We start with an 86-residue minibinder that rests two helices and a loop against a bacterial methylated-DNA--protein-cysteine methyltransferase. All the structures and binding effects here are model predictions, so experiments might tell a different story.

The target's sequence is: MSETDNFRHRVLQIIAAIPYGQVTTYGNVAQLAGSPRAARQVGGVLRKLPEGSTLPWHRVINRHGEISQQGEDFKRQRQALLEEGIMFEGGQIDLQKYGWKW

The starting binder's sequence is: QQNLQNAAAALQNLFLTGDPDKVPGLTPEQIEFYKSLSPEEKQGMKEMGKGDSPAFRRLLKKMAKNPKMRKYVKEFEKIHREIVSQ

The predicted pose of the binder on its target:
């Protein structure tokens, strides 16, 4: 398995562990995957997931508590988070309240 | 479904961290099962993302034999299949 595939699979295993109703950041996923400077690469991994994926990519947001996506992808992610009981205030999620705690 | 998914996520976190005191939402049964495992068996969960992992398969088989843990096997098999298909 290539090193690129190893990083991708580590990222996917980490996001699979994010509990329902909680969120984390691209930077935290990158840190947990062993590559603390790779937050943008985490974003790339998640964008390549097929639309039918049940991995909880929607639980990953930016360090400001905001959805980074635009357009239809923004709407889908926002709706998925709302369905989990996560509330937005001014376009931001309260990371103290909803942040994955470990 | 949500309770099961959250309990499965807590169990995954336990295998990732190795410290039951630092993972919220664990059941006593999850902690006891985890503590019953050898270091090699615990390594099996870290191999969930690999396409062919005998250690992961052995861990799931052991989990399936425990009446209180077998409910997580389907969840972990689903997650495994999705990861390795990427």
């Amino acid at each position: 398995m290539s090193e690129t595939d190893n990083f991708r699979h580590r990222v996917l295993q980490i996001i699979a562990a994010i509990p329902y109703g909680q969120v984390t950041t691209y930077g935290n996923v990158a840190q947990l995957a062993g590559s603390p400077r790779a937050a943008r690469q985490v974003g790339g991994v998640l964008r390549k997931l097929p639309e039918g994926s049940t991995l909880p990519w929607h639980r990953v947001i930016n360090r400001h508590g905001e959805i980074s996506q635009q357009g239809e992808d923004f709407k889908r992610q926002r709706q998925a988070l709302l369905e989990e009981g996560i509330m937005f205030e001014g376009g931001q999620i309260d990371l103290q309240k909803y942040g994955w705690k470990w | 479904q949500q309770n099961l998914q959250n309990a499965a996520a807590a169990l995954q976190n336990l295998f990732l961290t190795g410290d039951p005191d630092k993972v919220p939402g664990l059941t006593p049964e999850q902690i006891e099962f985890y503590k019953s495992l050898s270091p090699e068996e615990k390594q099996g969960m870290k191999e969930m993302g690999k396409g062919d992992s005998p250690a992961f398969r052995r861990l799931l088989k052991k989990m399936a034999k425990n009446p209180k843990m077998r409910k997580y096997v389907k969840e972990f098999e689903k997650i495994h299949r999705e990861i390795v298909s990427q």

Along the binder's first helix, N6 lies against target Y20, A9 and Q12 meet target A17, and N13 and T17 reach the target's W100 and W102. The binder's M45, M48 and G49, in helix 3 and the following loop, face the target helix bearing H9 and Q13. From helix 5, binder I83 packs against target H9, L12 and Q13, while binder E82 hydrogen-bonds to T54 in a target loop.

The first variant combines Q43E in helix 3 with H80L in helix 5. Predicted binding is reduced, so the starting design remains the incumbent, our best design so far. Neither position holds a steady contact before or after. Binder I79 and Q86 gain packing against target A16 and P50, respectively, which leaves the decline unexplained.

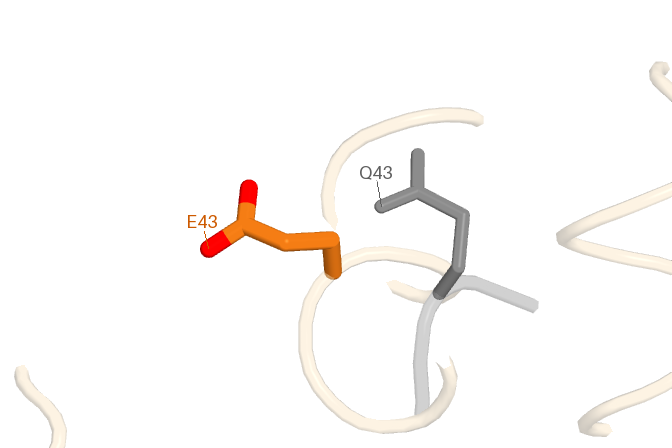
The binder's Q43E site, with the old side chain gray and the new one orange; target residues, blue in the close-ups, are too distant to appear here. Only one of the repeated predictions is pictured each time, with dashes for its possible hydrogen bonds; the discussion ignores those that don't recur across predictions.

Next comes V84L in helix 5. The predicted effect is positive, and this variant becomes the incumbent. Valine only grazes target H9, and leucine has no steady partner, so the benefit is probably indirect. Nearby, binder M48 takes over from G49 in bonding to target H9. Binder Q12 gains a bond to the backbone of target Q13, and binder P24 meets target K101, although some packing on target Y20 and Q13 is lost.

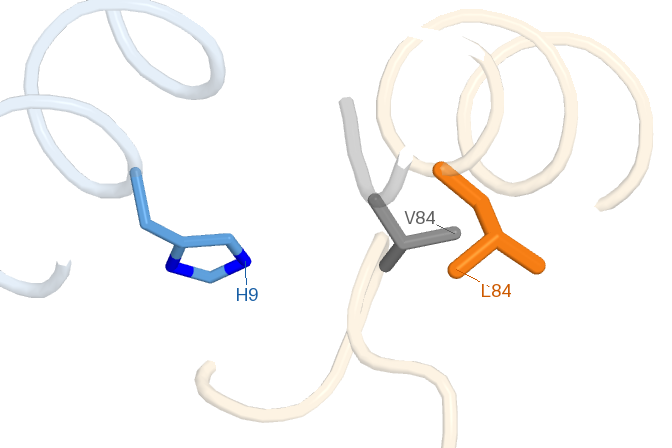
V84L on the binder, beside target H9.

In the loop after helix 3, G49N is expected to enhance affinity, and it is kept. Glycine hardly reaches target H9. Asparagine bonds to that residue through its backbone, packs against target H9, R10 and Q13, and also hydrogen-bonds to Q13. A side-chain amide can both donate and accept hydrogen bonds, which plausibly suits this polar face of the target helix.

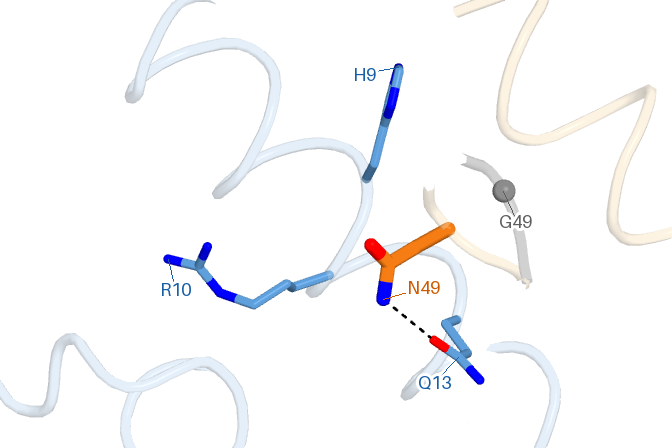
G49N on the binder, with target H9, R10 and Q13.

Pairing S38T with N49S gives a poorer predicted binder, and the incumbent stays. Loop position 38 has no steady target contact in either form. Serine at 49 still hydrogen-bonds to target H9 and Q13 but no longer packs against R10. Its shorter reach is a likely cause, though the two replacements are not tested separately.

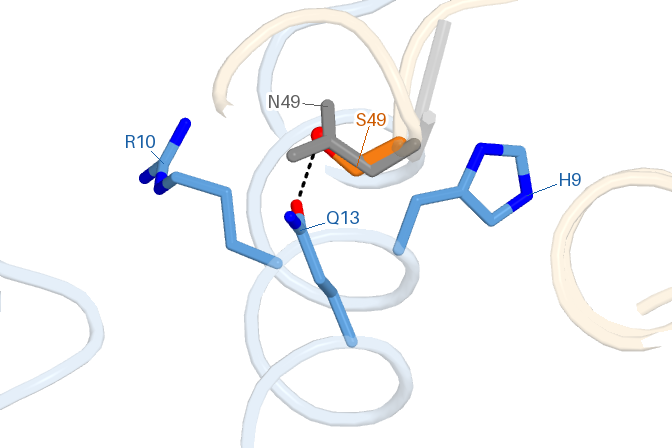
N49S on the binder, with target H9, R10 and Q13.

Now take N13S in helix 1 together with M48L in the loop. Predicted binding is improved, and both are carried forward. Where asparagine simply leans on target W100, serine hydrogen-bonds to it and packs against target P19. Leucine at 48 keeps methionine's contact with target Q13. Binder N6 and Q12 also gain bonds to target R59 and Q13, while a few other contacts drop away. The small hydroxyl may fit better beside the tryptophan, but the credit belongs to the pair.

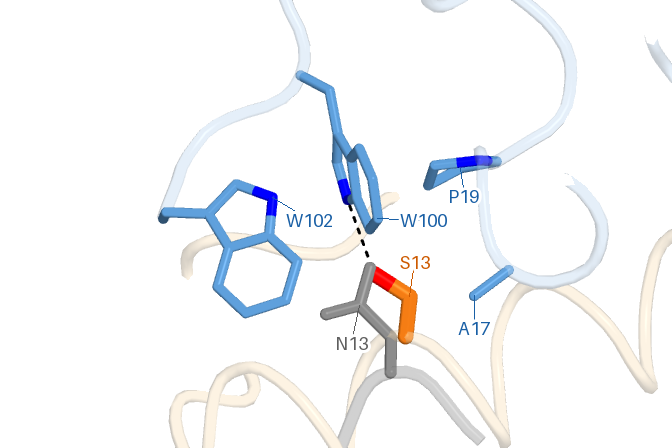
N13S on the binder, among target A17, P19, W100 and W102.

With Q12E in helix 1, the predicted effect is strongly negative, and the replacement is dropped. The incumbent's glutamine hydrogen-bonds to target Q13 and rests against A17, whereas the variant cannot be placed on the target with confidence. Glutamate has nearly the same shape, which suggests that the trouble is a negative charge partly buried against the target helix.

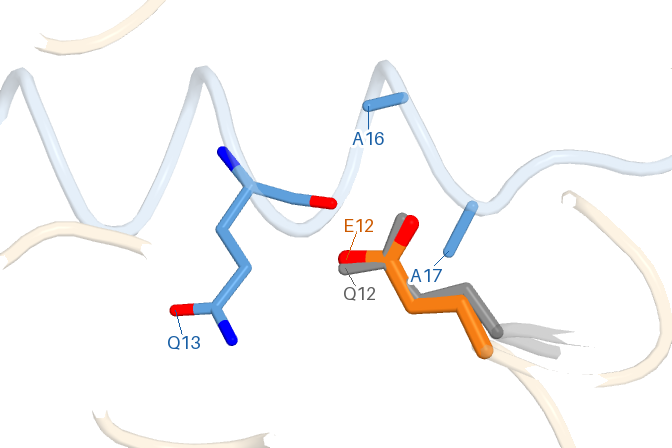
Q12E on the binder, with target Q13, A16 and A17.

The next variant carries M45N in helix 3 and I83L in helix 5. It is a far poorer predicted binder, and neither is kept. In the incumbent, M45 bonds through its backbone to target Q13, and I83 does so to target H9 while packing against H9, L12 and Q13. No reliable pose emerges for the variant. Either the altered branching at 83 or the polar side chain at 45 could be responsible.

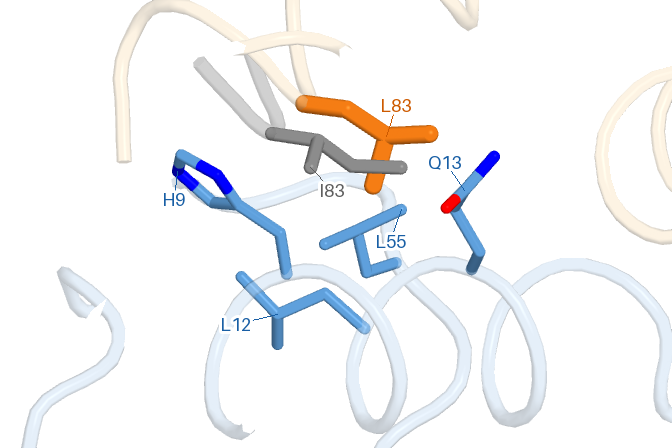
I83L on the binder, with target H9, L12, Q13 and L55.

L16I in helix 1 comes with L84V, which restores the original valine. Together they are expected to enhance affinity, giving us a new incumbent. Binder position 16 moves its packing from target W102 to W100, while 84 only brushes target H9 either way. Binder S13 adds packing on target W100, and binder N49 recovers its backbone bond to target H9. A snugger fit around the tryptophan is a reasonable reading, although L16I is never tested alone.

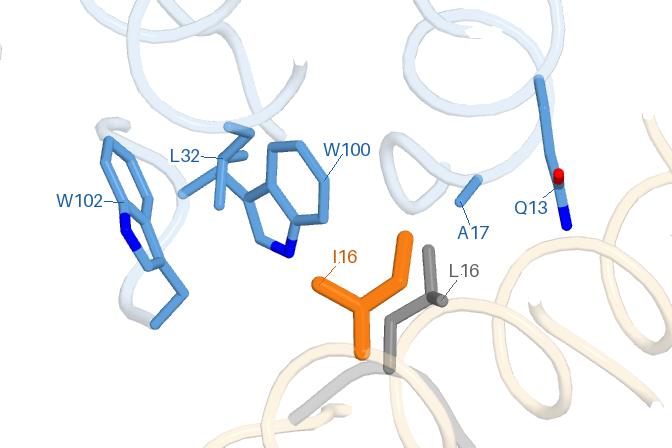
L16I on the binder, with target Q13, A17, L32, W100 and W102.

Near the start of helix 1, N6W sharply reduces predicted binding, so asparagine stays. That asparagine lies against target Y20, and with tryptophan there is no dependable model of the complex. An aromatic ring can be a good partner for tyrosine, but this site may lack room for one so large.

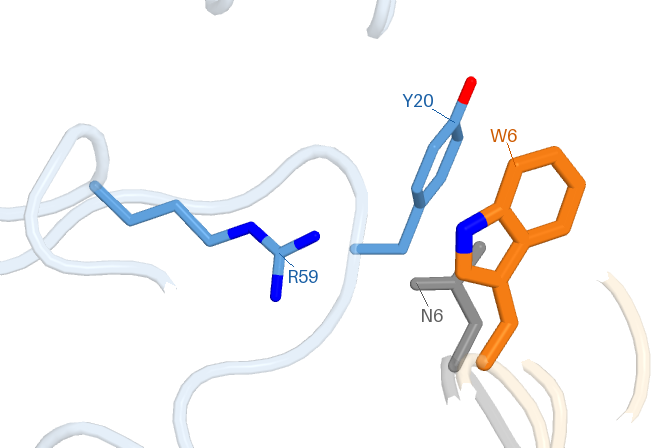
N6W on the binder, with target Y20 and R59.

What happens when I16L and N49G both bring back starting residues? The predicted effect is strongly negative, and the incumbent holds. Leucine at 16 still touches target W100 and adds I14. Glycine at 49 keeps only a backbone bond to target H9, giving up the packing on H9, R10 and Q13 and the bonds to Q13. That loss agrees with the earlier results at 49, though position 16 may contribute too.

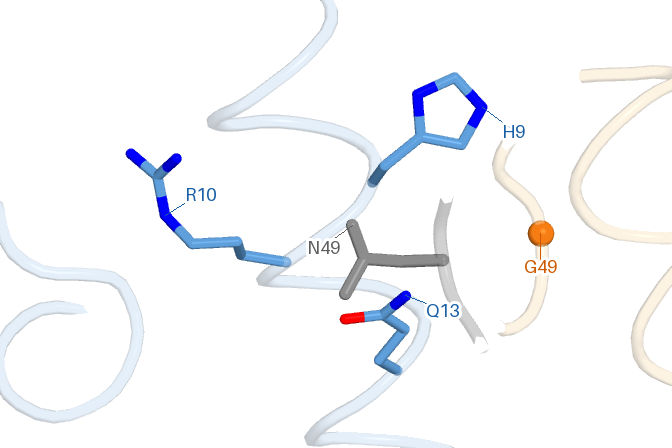
N49G on the binder, with target H9, R10 and Q13.

Combining Q2P, near the binder's amino terminus, with Q12L leaves predicted binding essentially unchanged, and the incumbent is retained. Position 2 has no steady partner in either form. Leucine at 12 gives up the hydrogen bond to target Q13 and packs against target A16 and A17, with some reshuffling along the binder's helix 1. Nonpolar contact with these alanines may make up for the missing bond.

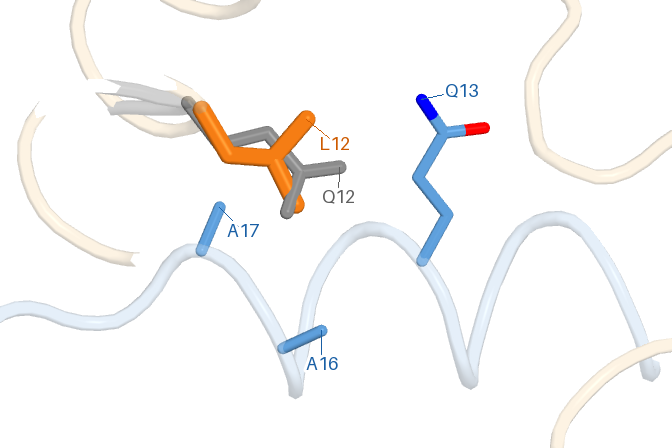
Q12L on the binder, with target Q13, A16 and A17.

On its own, Q2P has a roughly neutral predicted effect and is not adopted. Neither glutamine nor proline engages the target steadily. This also suggests that Q12L was close to neutral in the previous pair.

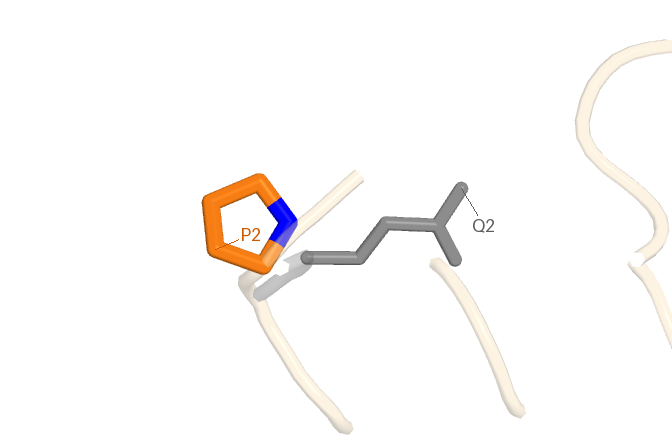
Q2P on the binder, with no target residue near enough to draw.

Q2P then appears with L37A. Predicted affinity is about the same, so the incumbent stands. Both are loop positions without lasting target contacts before or after, which probably explains the tolerance.

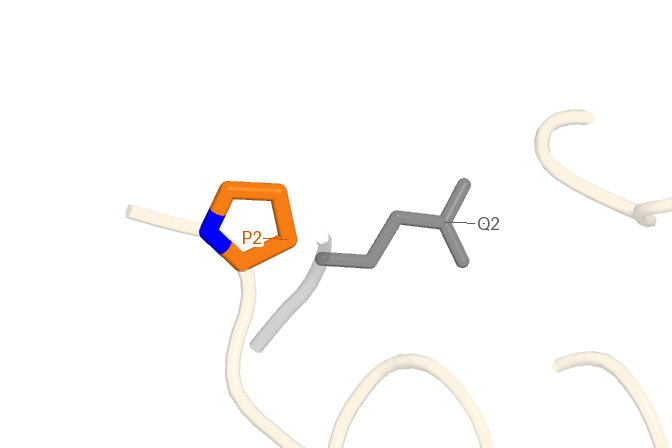
The binder's Q2P site, with no target residue in drawing range.

Back in helix 5, E82Y is expected to reduce affinity greatly, and it is set aside. Glutamate hydrogen-bonds to target S53 and T54, including the backbone of T54, and packs against S53 and L55. Tyrosine keeps a bond to S53 and contact with L55 but loses T54, and binder Q5 also lets go of that target residue's backbone. A carboxylate seems better able than a bulky phenol to gather the hydrogen-bond donors of this loop.

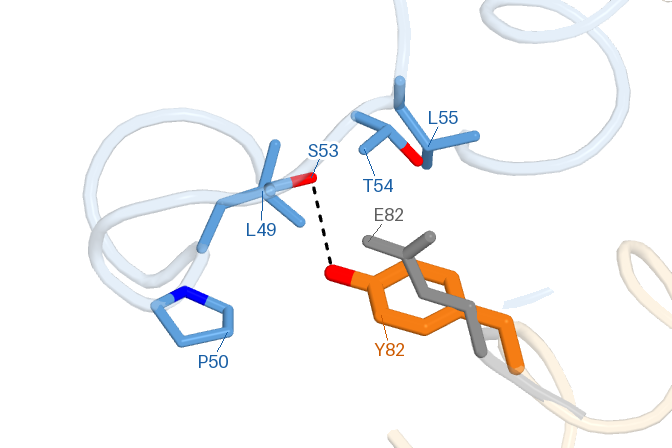
E82Y on the binder, with target L49, P50, S53, T54 and L55.

With L48Q and E82W together, predicted binding falls steeply, and neither is retained. The incumbent's L48 packs against target Q13 and its E82 holds the target loop, but the variant has no trustworthy pose to compare. Tryptophan cannot accept hydrogen bonds as glutamate does, which may matter, as may the more polar residue at 48.

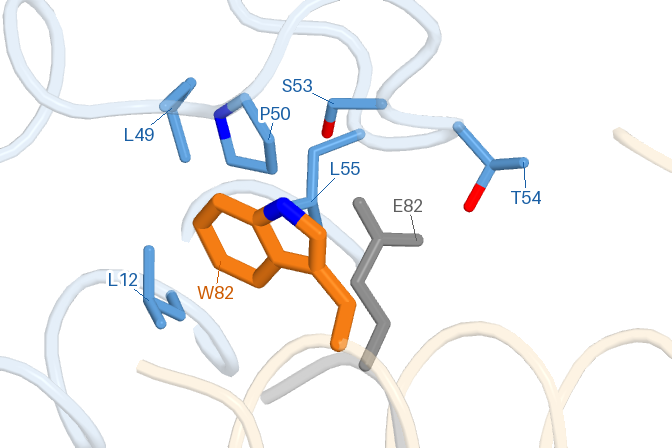
E82W on the binder, with target L12, L49, P50, S53, T54 and L55.

Two replacements in helix 5, K78R and I83Y, yield a much poorer predicted binder, leaving the incumbent in place. Binder K78 only skims target T54, whereas I83 is seated against target H9, L12 and Q13. The variant's placement is too uncertain to read contacts from. Both variants that alter I83 fare badly, hinting at a shape-sensitive site, but each carries a second replacement.

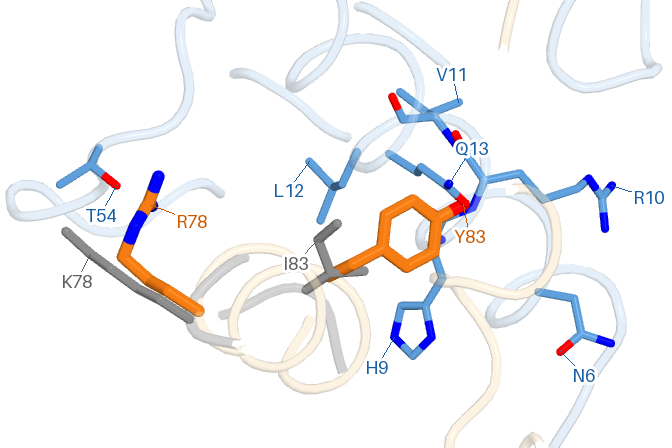
I83Y and K78R on the binder, with target N6, H9, R10, V11, L12, Q13 and T54.

Now consider N6H with E82M. Predicted binding is greatly reduced, and the pair is discarded. Histidine at 6 trades packing on target Y20 for a hydrogen bond to target Q22. Methionine at 82 packs against target A16, L55 and P56 but makes none of glutamate's bonds to S53 and T54. The whole binder shifts, its A9 moving from target A17 to W100 and W102. Losing the polar anchor at 82 may permit this slide, though the histidine could share the blame.

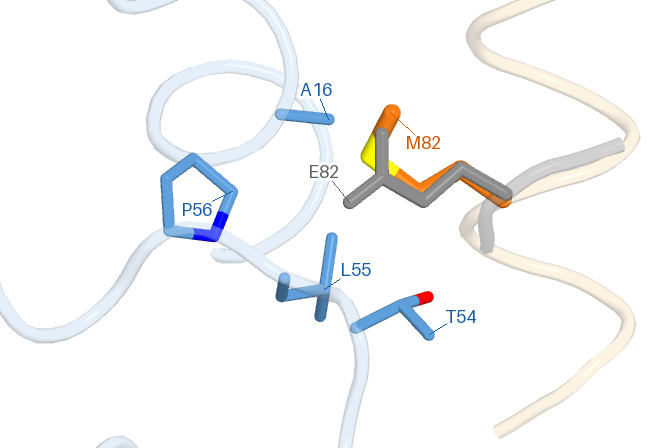
E82M on the binder, with target A16, T54, L55 and P56.

The best design overall is therefore the incumbent established by L16I and L84V. It differs from the start by N13S, L16I, M48L and G49N, with position 84 back at valine. It is a far better predicted binder than the starting design, and its interface is modelled with confidence.

Its sequence is: QQNLQNAAAALQSLFITGDPDKVPGLTPEQIEFYKSLSPEEKQGMKELNKGDSPAFRRLLKKMAKNPKMRKYVKEFEKIHREIVSQ

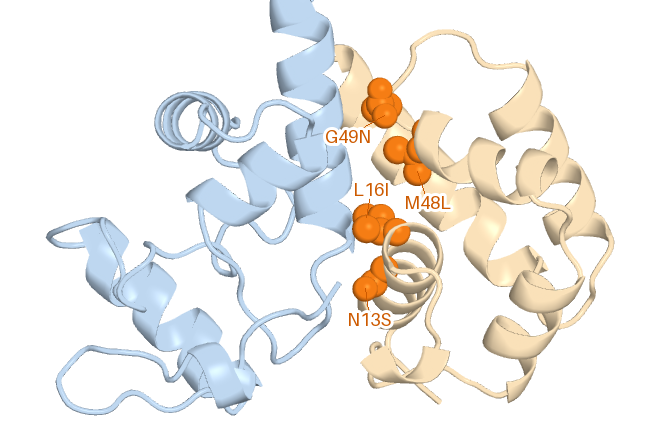
The final complex, with the target pale blue, the binder pale orange and the side chains that differ from the start as orange spheres.

So what does this target want from a binder? Against the target helix bearing H9, R10 and Q13, the predictions favor asparagine at binder position 49, with enough reach to pack and hydrogen-bond where glycine, and apparently serine, fall short. They favor glutamate at 82 to hold the target's S53 and T54 loop. On the evidence of paired replacements, they also favor isoleucine at 83 and leucine at 48 against the target helix, and a small hydroxyl at 13 with isoleucine at 16 around target W100.

Binder position 12 does best uncharged, with glutamine or leucine, and position 6 is best left as a compact asparagine beside target Y20. The predictions argue against a negative charge at 12, a large ring at 6, and aromatic or nonpolar substitutes for the carboxylate at 82. Binder positions 2 and 37 tolerate the replacements tried, but offer no predicted gain.